The target is a CopG family ribbon-helix-helix protein from Archaea, possibly just one domain of it.

Target sequence: MNEVVVSVKIPRDVLMFLEKEVSRGKRSEFIRQAIIEKLEGRCIKVENSFPSNVILSRLEELEKRIIHLENALSSKNSGKDNAAHPLYQLCKDENERKIVEYILSEGGATTRELEKVVGLKRRQILNRVRELASRAEKQLGKPMLVYVRARVRGKRQAWWLNSP

Starting binder: MDELVSFFVESGSDVNKMSEEDYQEELFIAKDYTEDELEEQKSIEELEEYVNNILKQLDKVEKNYSKKGQKLIKRFKKILIREYKKQKKKLQ

Co-folded model of the target and the binder:
Amino acid sequence: MNEVVVSVKIPRDVLMFLEKEVSRGKRSEFIRQAIIEKLEGRCIKVENSFPSNVILSRLEELEKRIIHLENALSSKNSGKDNAAHPLYQLCKDENERKIVEYILSEGGATTRELEKVVGLKRRQILNRVRELASRAEKQLGKPMLVYVRARVRGKRQAWWLNSP
Amino acid sequence: MDELVSFFVESGSDVNKMSEEDYQEELFIAKDYTEDELEEQKSIEELEEYVNNILKQLDKVEKNYSKKGQKLIKRFKKILIREYKKQKKKLQ
Repeated sequence: MNEVVVSVKIPRDVLMFLEKEVSRGKRSEFIRQAIIEKLEGRCIKVENSFPSNVILSRLEELEKRIIHLENALSSKNSGKDNAAHPLYQLCKDENERKIVEYILSEGGATTRELEKVVGLKRRQILNRVRELASRAEKQLGKPMLVYVRARVRGKRQAWWLNSP
Repeated sequence: MDELVSFFVESGSDVNKMSEEDYQEELFIAKDYTEDELEEQKSIEELEEYVNNILKQLDKVEKNYSKKGQKLIKRFKKILIREYKKQKKKLQ
């Protein structure tokens, strides 16, 4: 893409509205679009087409629902209140806490990843994760960690949180 | 001693304490670990050198085990050769 930098002066109050209405990372795109729209000379013809407005409203609603679902999935895999999670509360030592923190943060963990994060050898990692999984199943009444050999989300030979 | 060899050696030392389920799980884990280690080899030359080195180390220690331990070490060698062939095809 051949892009050039253009400098313009804008009133401070216009900038304040821009900062209020447009997120920091999207301001350049917003301005670019405004310029393009002005140059294209778009005419908005108001024709009363209720089906069009209904379709646009439904598309906006679907887009919001998709964004909410994407954020929920992302939130599930990223920063959490680890201290409240049942798996974390079952940890007996710092090594188990590191294992659980990584799995809660990433959503899943390969054995190789856990070796690096915890600094333990493969047998030690396997013993600890299997012990933790067994303890959690026994105390919580259901399997909380599942070993998946197949590649899922780019991770093979990985432990995943079982969905409640 | 290579970490993969160290893992195999520990298995051989523990084999007399294993149930049949433990034994099968150990073979399953050995396959997974071998696959991880062989995937780290970037060329056929590196792969063959690594595999030959592992086999050489296993040959040196095999006699030190019980008959059951020696049988397990032989199973690990078969796993290593099978995984080597898979990785070699990927690198070709």

All structures and effects on binding described here are computed predictions, with nothing measured in the lab.

## Trial 1: F7W and D32P

Editing the starting binder, our first baseline, with F7W and D32P greatly reduces predicted binding. The model can no longer place the binder reliably.

In the baseline, the binder's F7 rests against the target's R123 and makes a backbone hydrogen bond to it. The binder's D32 forms a salt bridge with target R149 and hydrogen bonds with Y147 and Q157. Proline removes that carboxylate and tends to kink helices, so it is a likely culprit, though the bulkier tryptophan may also contribute.

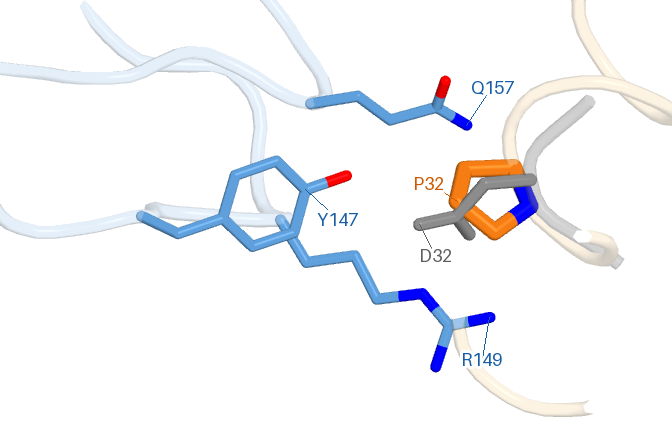
D32P overlaid on the earlier pose near target Y147, R149 and Q157, with the old side chain gray, the new one orange and target residues blue. These views use one predicted model apiece and draw its polar contacts as dashes; a bond that most other predictions lack is treated as absent in the text.

## Trial 2: E25D and E26K

With E25D and E26K, the design ranks far worse and has no dependable docked position.

Both glutamates sit on the binder's second helix, where E25 pairs with target R130 and E26 with target R123. Aspartate keeps the charge but has less reach, while lysine puts a positive charge where an arginine had a negative partner. Either could undo a salt bridge.

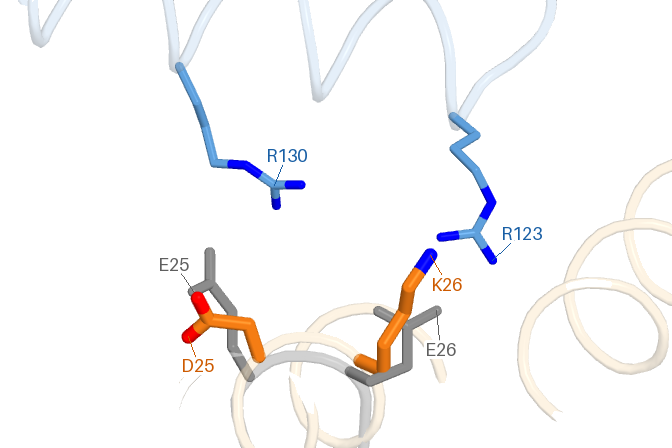
E25D and E26K overlaid on the earlier pose, with target R123 and R130.

## Trial 3: E26Q and E35D

The pair E26Q and E35D is predicted to impair binding severely, leaving the binder's placement uncertain.

Chemically, these are mild edits. Glutamine keeps the shape of E26 but lacks the charge for its salt bridge to target R123. Aspartate shortens E35, which reaches the target's R156 and Q157. Charge, reach or both seem to matter here.

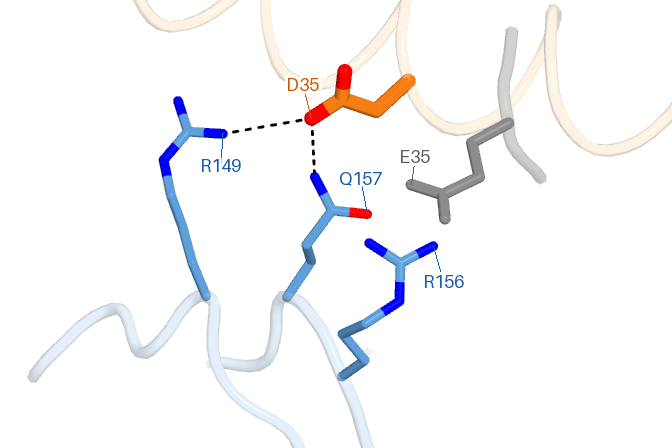
E35D with target R149, R156 and Q157.

## Trial 4: D36S and E37W

D36S together with E37W gives a much poorer predicted binder, for which no convincing arrangement emerges.

The binder's D36 and E37 form salt bridges with the target's R122 and R112, respectively. Neither serine nor tryptophan can supply a negative charge, which plausibly leaves these helical arginines without their partners. The starting design remains the baseline.

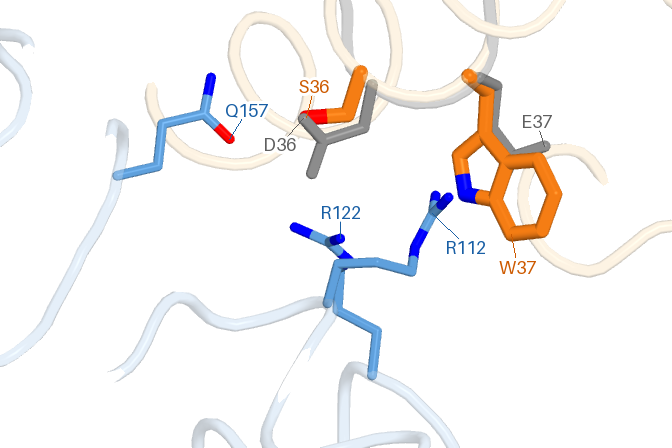
D36S and E37W overlaid on the earlier pose, with target R112, R122 and Q157.

## Trial 5: I29F

The single edit I29F improves predicted binding and becomes the new baseline.

Isoleucine at this position on the second helix touches only the target's L126. Phenylalanine keeps that contact and extends to R130 and Y147, spanning a target helix and a strand. The larger, flat ring probably fills this patch more completely. Elsewhere, binder F7 now meets L126, and binder D36 gains a salt bridge to R112.

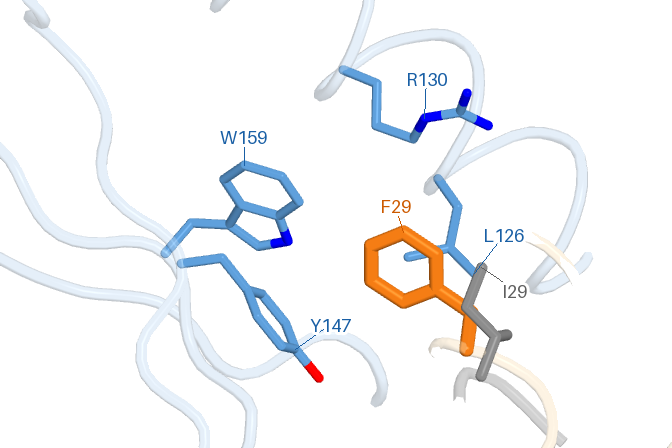
I29F with target L126, R130, Y147 and W159.

## Trial 6: F29I and Y33Q

Combining F29I with Y33Q is predicted to destabilize the complex greatly, and no reliable structure results.

F29I gives up the ring's contacts with target R130 and Y147, while Y33Q removes an aromatic side chain lying against target R122. This variant amounts to the starting design plus Y33Q. Since I29 supported a defined interface there, losing the tyrosine probably does damage of its own.

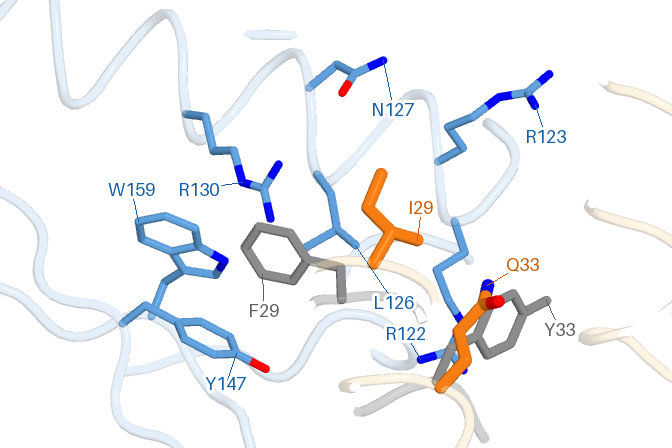
F29I and Y33Q with target residues including R122, L126, R130 and Y147.

## Trial 7: S11G and K86I

S11G and K86I produce a design that ranks better, and both carry forward into the baseline.

On the binder's first helix, S11 donates or accepts a hydrogen bond with target R123, whereas glycine only grazes it. Position 86, on the fourth helix, has no lasting target contact as lysine or isoleucine. Binder E3 gains a salt bridge to target K121, while binder E40 loses one to R112. These contacts do not clearly explain the gain, and neither edit can be credited alone.

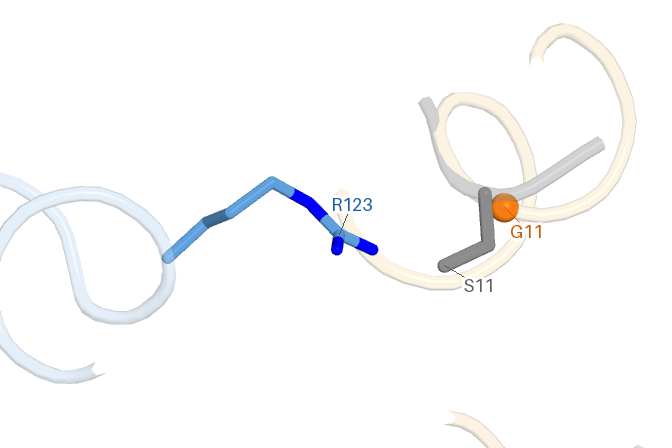
S11G with target R123.

## Trial 8: E25R and F28W

Predicted binding falls sharply with E25R and F28W.

E25R replaces a salt bridge to target R130 with positive charge beside positive charge. The binder's F28 lies against target Y147 and R149, but tryptophan shifts toward L126 and R130, keeping Y147 and losing R149. Binder F7 also loses its hydrogen bond to R123 and its contact with L126. Repulsion and a repositioned ring could both be responsible.

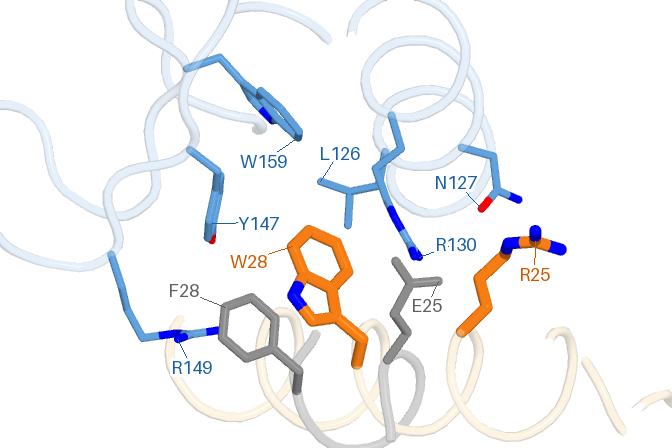
F28W and E25R with target residues including L126, R130, Y147 and R149.

## Trial 9: F29H

F29H on its own makes a poorer predicted binder.

In the current baseline, F29 contacts the target's L126, R130, Y147 and W159. Histidine retains only L126, and the neighboring binder residues F28 and D32 lose some contacts around R149 and Y147. A smaller, more polar ring seems less suited to this largely hydrophobic patch.

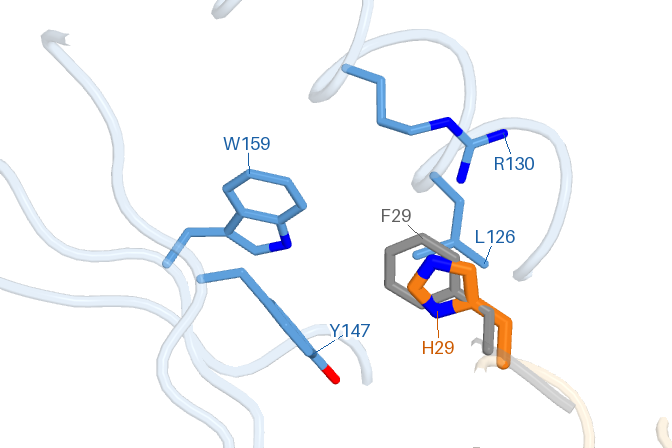
F29H with target L126, R130, Y147 and W159.

## Trial 10: F29V

F29V ranks far worse, and the model cannot settle on a bound position.

Valine is hydrophobic, but probably too short to span the target surface from L126 to Y147 and W159. Alongside the isoleucine and histidine results, this suggests that position 29 needs both size and nonpolar character.

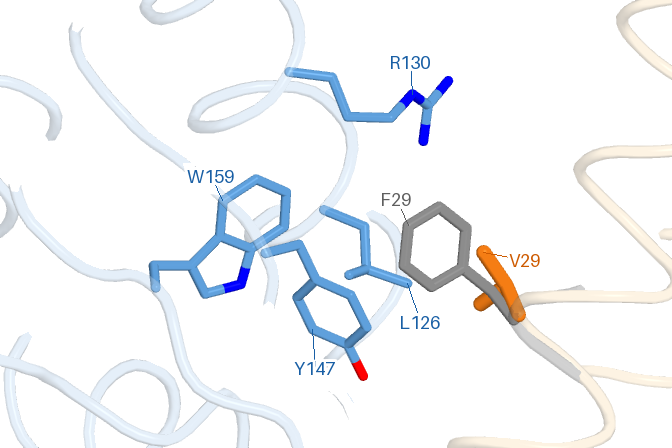
F29V overlaid on the earlier pose, with target L126, R130, Y147 and W159.

## Trial 11: F7A and E40Q

The edits F7A and E40Q are predicted to weaken binding substantially.

Alanine gives up the phenylalanine's close fit against target R123 and L126, only brushing R122 and R123. The binder's E10 also loses its salt bridge to R123. Position 40 makes only marginal contact with target R112 before and after, so the missing ring is the likelier cause, although it is not tested alone.

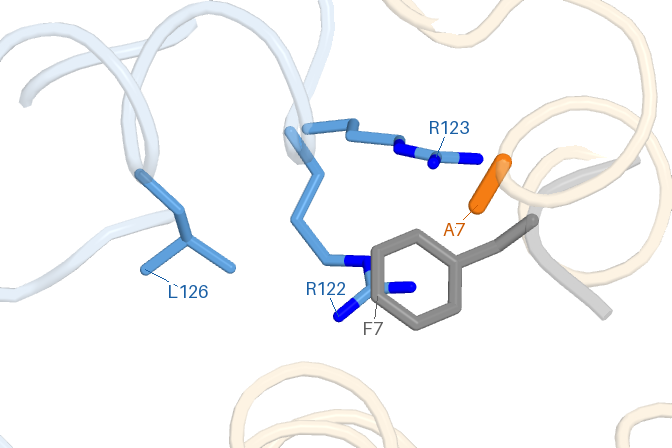
F7A with target R122, R123 and L126.

## Trial 12: D14M and D36E

D14M with D36E is predicted to stabilize the complex, and the pair joins the baseline.

The binder's D14 has no consistent target contact, whereas methionine settles against R123, whose long side chain offers some nonpolar surface. E36 preserves the salt bridges to target R112 and R122, and its extra carbon accompanies closer packing against R112. Either addition could outweigh the contacts lost elsewhere, including binder D32's backbone hydrogen bond to Q157.

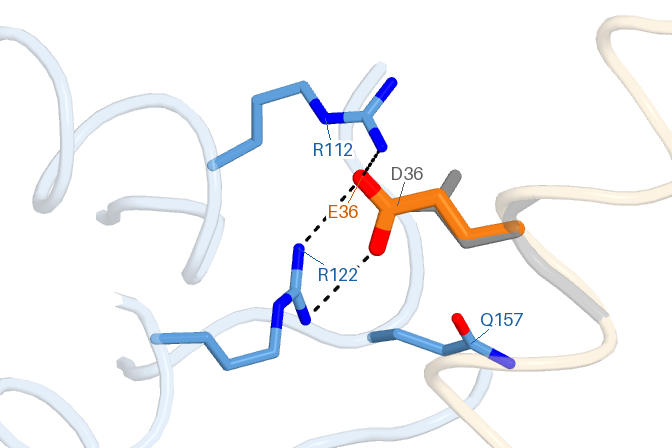
D36E with target R112, R122 and Q157, the old binder overlaid on the new pose.

## Trial 13: F7P and E39K

Introducing F7P and E39K yields a far poorer predicted binder, which docks in a different way.

F7's contacts with target R122, R123 and L126 disappear, as does binder E39's salt bridge to target R156. Neither new residue holds a stable contact. Proline may distort the first helix, and lysine is a poor electrostatic match for arginine.

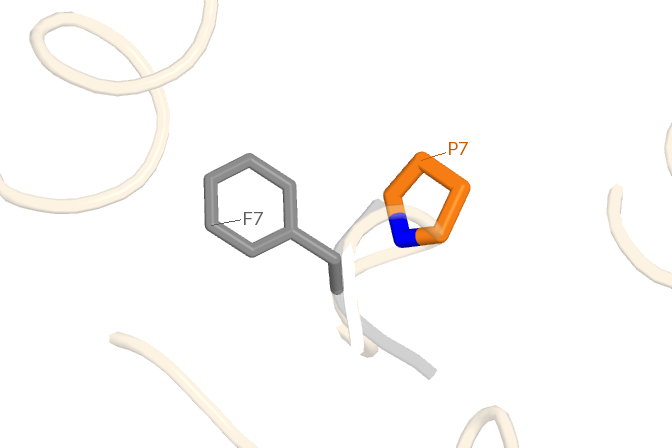
F7P, with the old binder overlaid on the new pose and no target residue close enough to draw.

## Trial 14: K60A and Q87Y

K60A and Q87Y leave predicted binding essentially unchanged, and the baseline stays as it is.

These positions lie on the binder's third and fourth helices. Neither engages the target consistently before or after editing, which fits the neutral result.

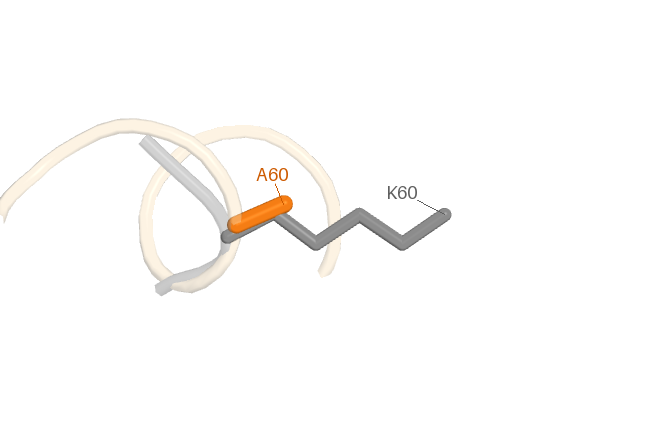
K60A, with no target residue close enough to draw.

## Trial 15: F7M and E25Q

F7M plus E25Q reduces predicted binding.

Methionine keeps F7's contacts with target R122 and R123, including the backbone hydrogen bond, but misses L126. Glutamine still rests against target R130 without forming a salt bridge. Both preserve only part of the original interaction, and new contacts elsewhere, such as binder E3 with R122, apparently do not compensate.

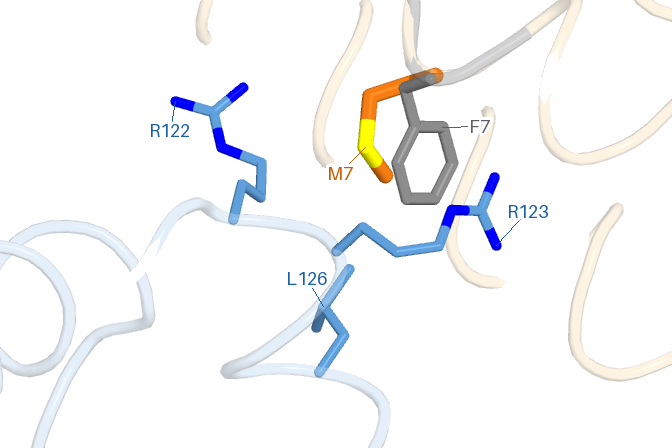
F7M with target R122, R123 and L126, the old binder overlaid on the new pose.

## The final design

The best design comes from trial 12 and carries S11G, D14M, I29F, D36E and K86I. It ranks far better than the start, with a confidently predicted interface.

Final binder: MDELVSFFVEGGSMVNKMSEEDYQEELFFAKDYTEEELEEQKSIEELEEYVNNILKQLDKVEKNYSKKGQKLIKRFKKILIREYKIQKKKLQ

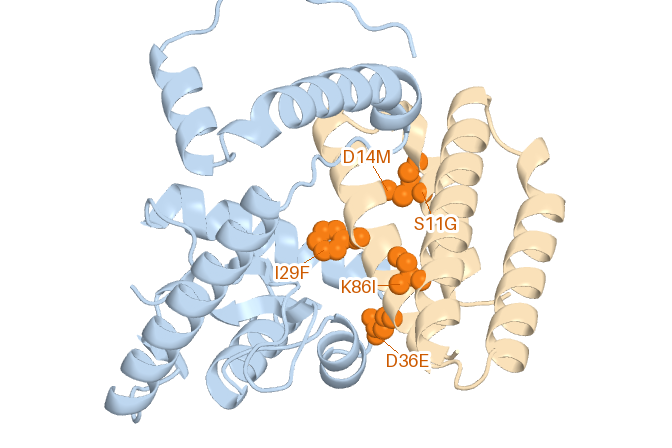
The final complex, with the target pale blue, the binder pale orange and side chains that differ from the start as orange spheres.

## What this target wants

The predictions favor an acidic second helix facing the target's arginines. In the final model, binder E25 pairs with R130, E26 with R123, D32 with R149, E35 and E39 with R156, and E36 with R112 and R122. Binder E37 and E40 also reach R112, though E40's contact varies between models.

They also favor aromatic rings among those charges. The clearest case is phenylalanine at binder position 29, against target L126, Y147 and W159. Binder F28 covers Y147 and R149, and Y33 covers R122. From the first helix, F7, E10 and M14 gather around target R123, with F7 also reaching L126.

The predictions argue against small or polar residues at position 29. Mostly from paired edits, they also discourage replacing F7 or Y33, putting proline in the contacting helices, and neutralizing, reversing or shortening the acidic side chains that meet the target's arginines.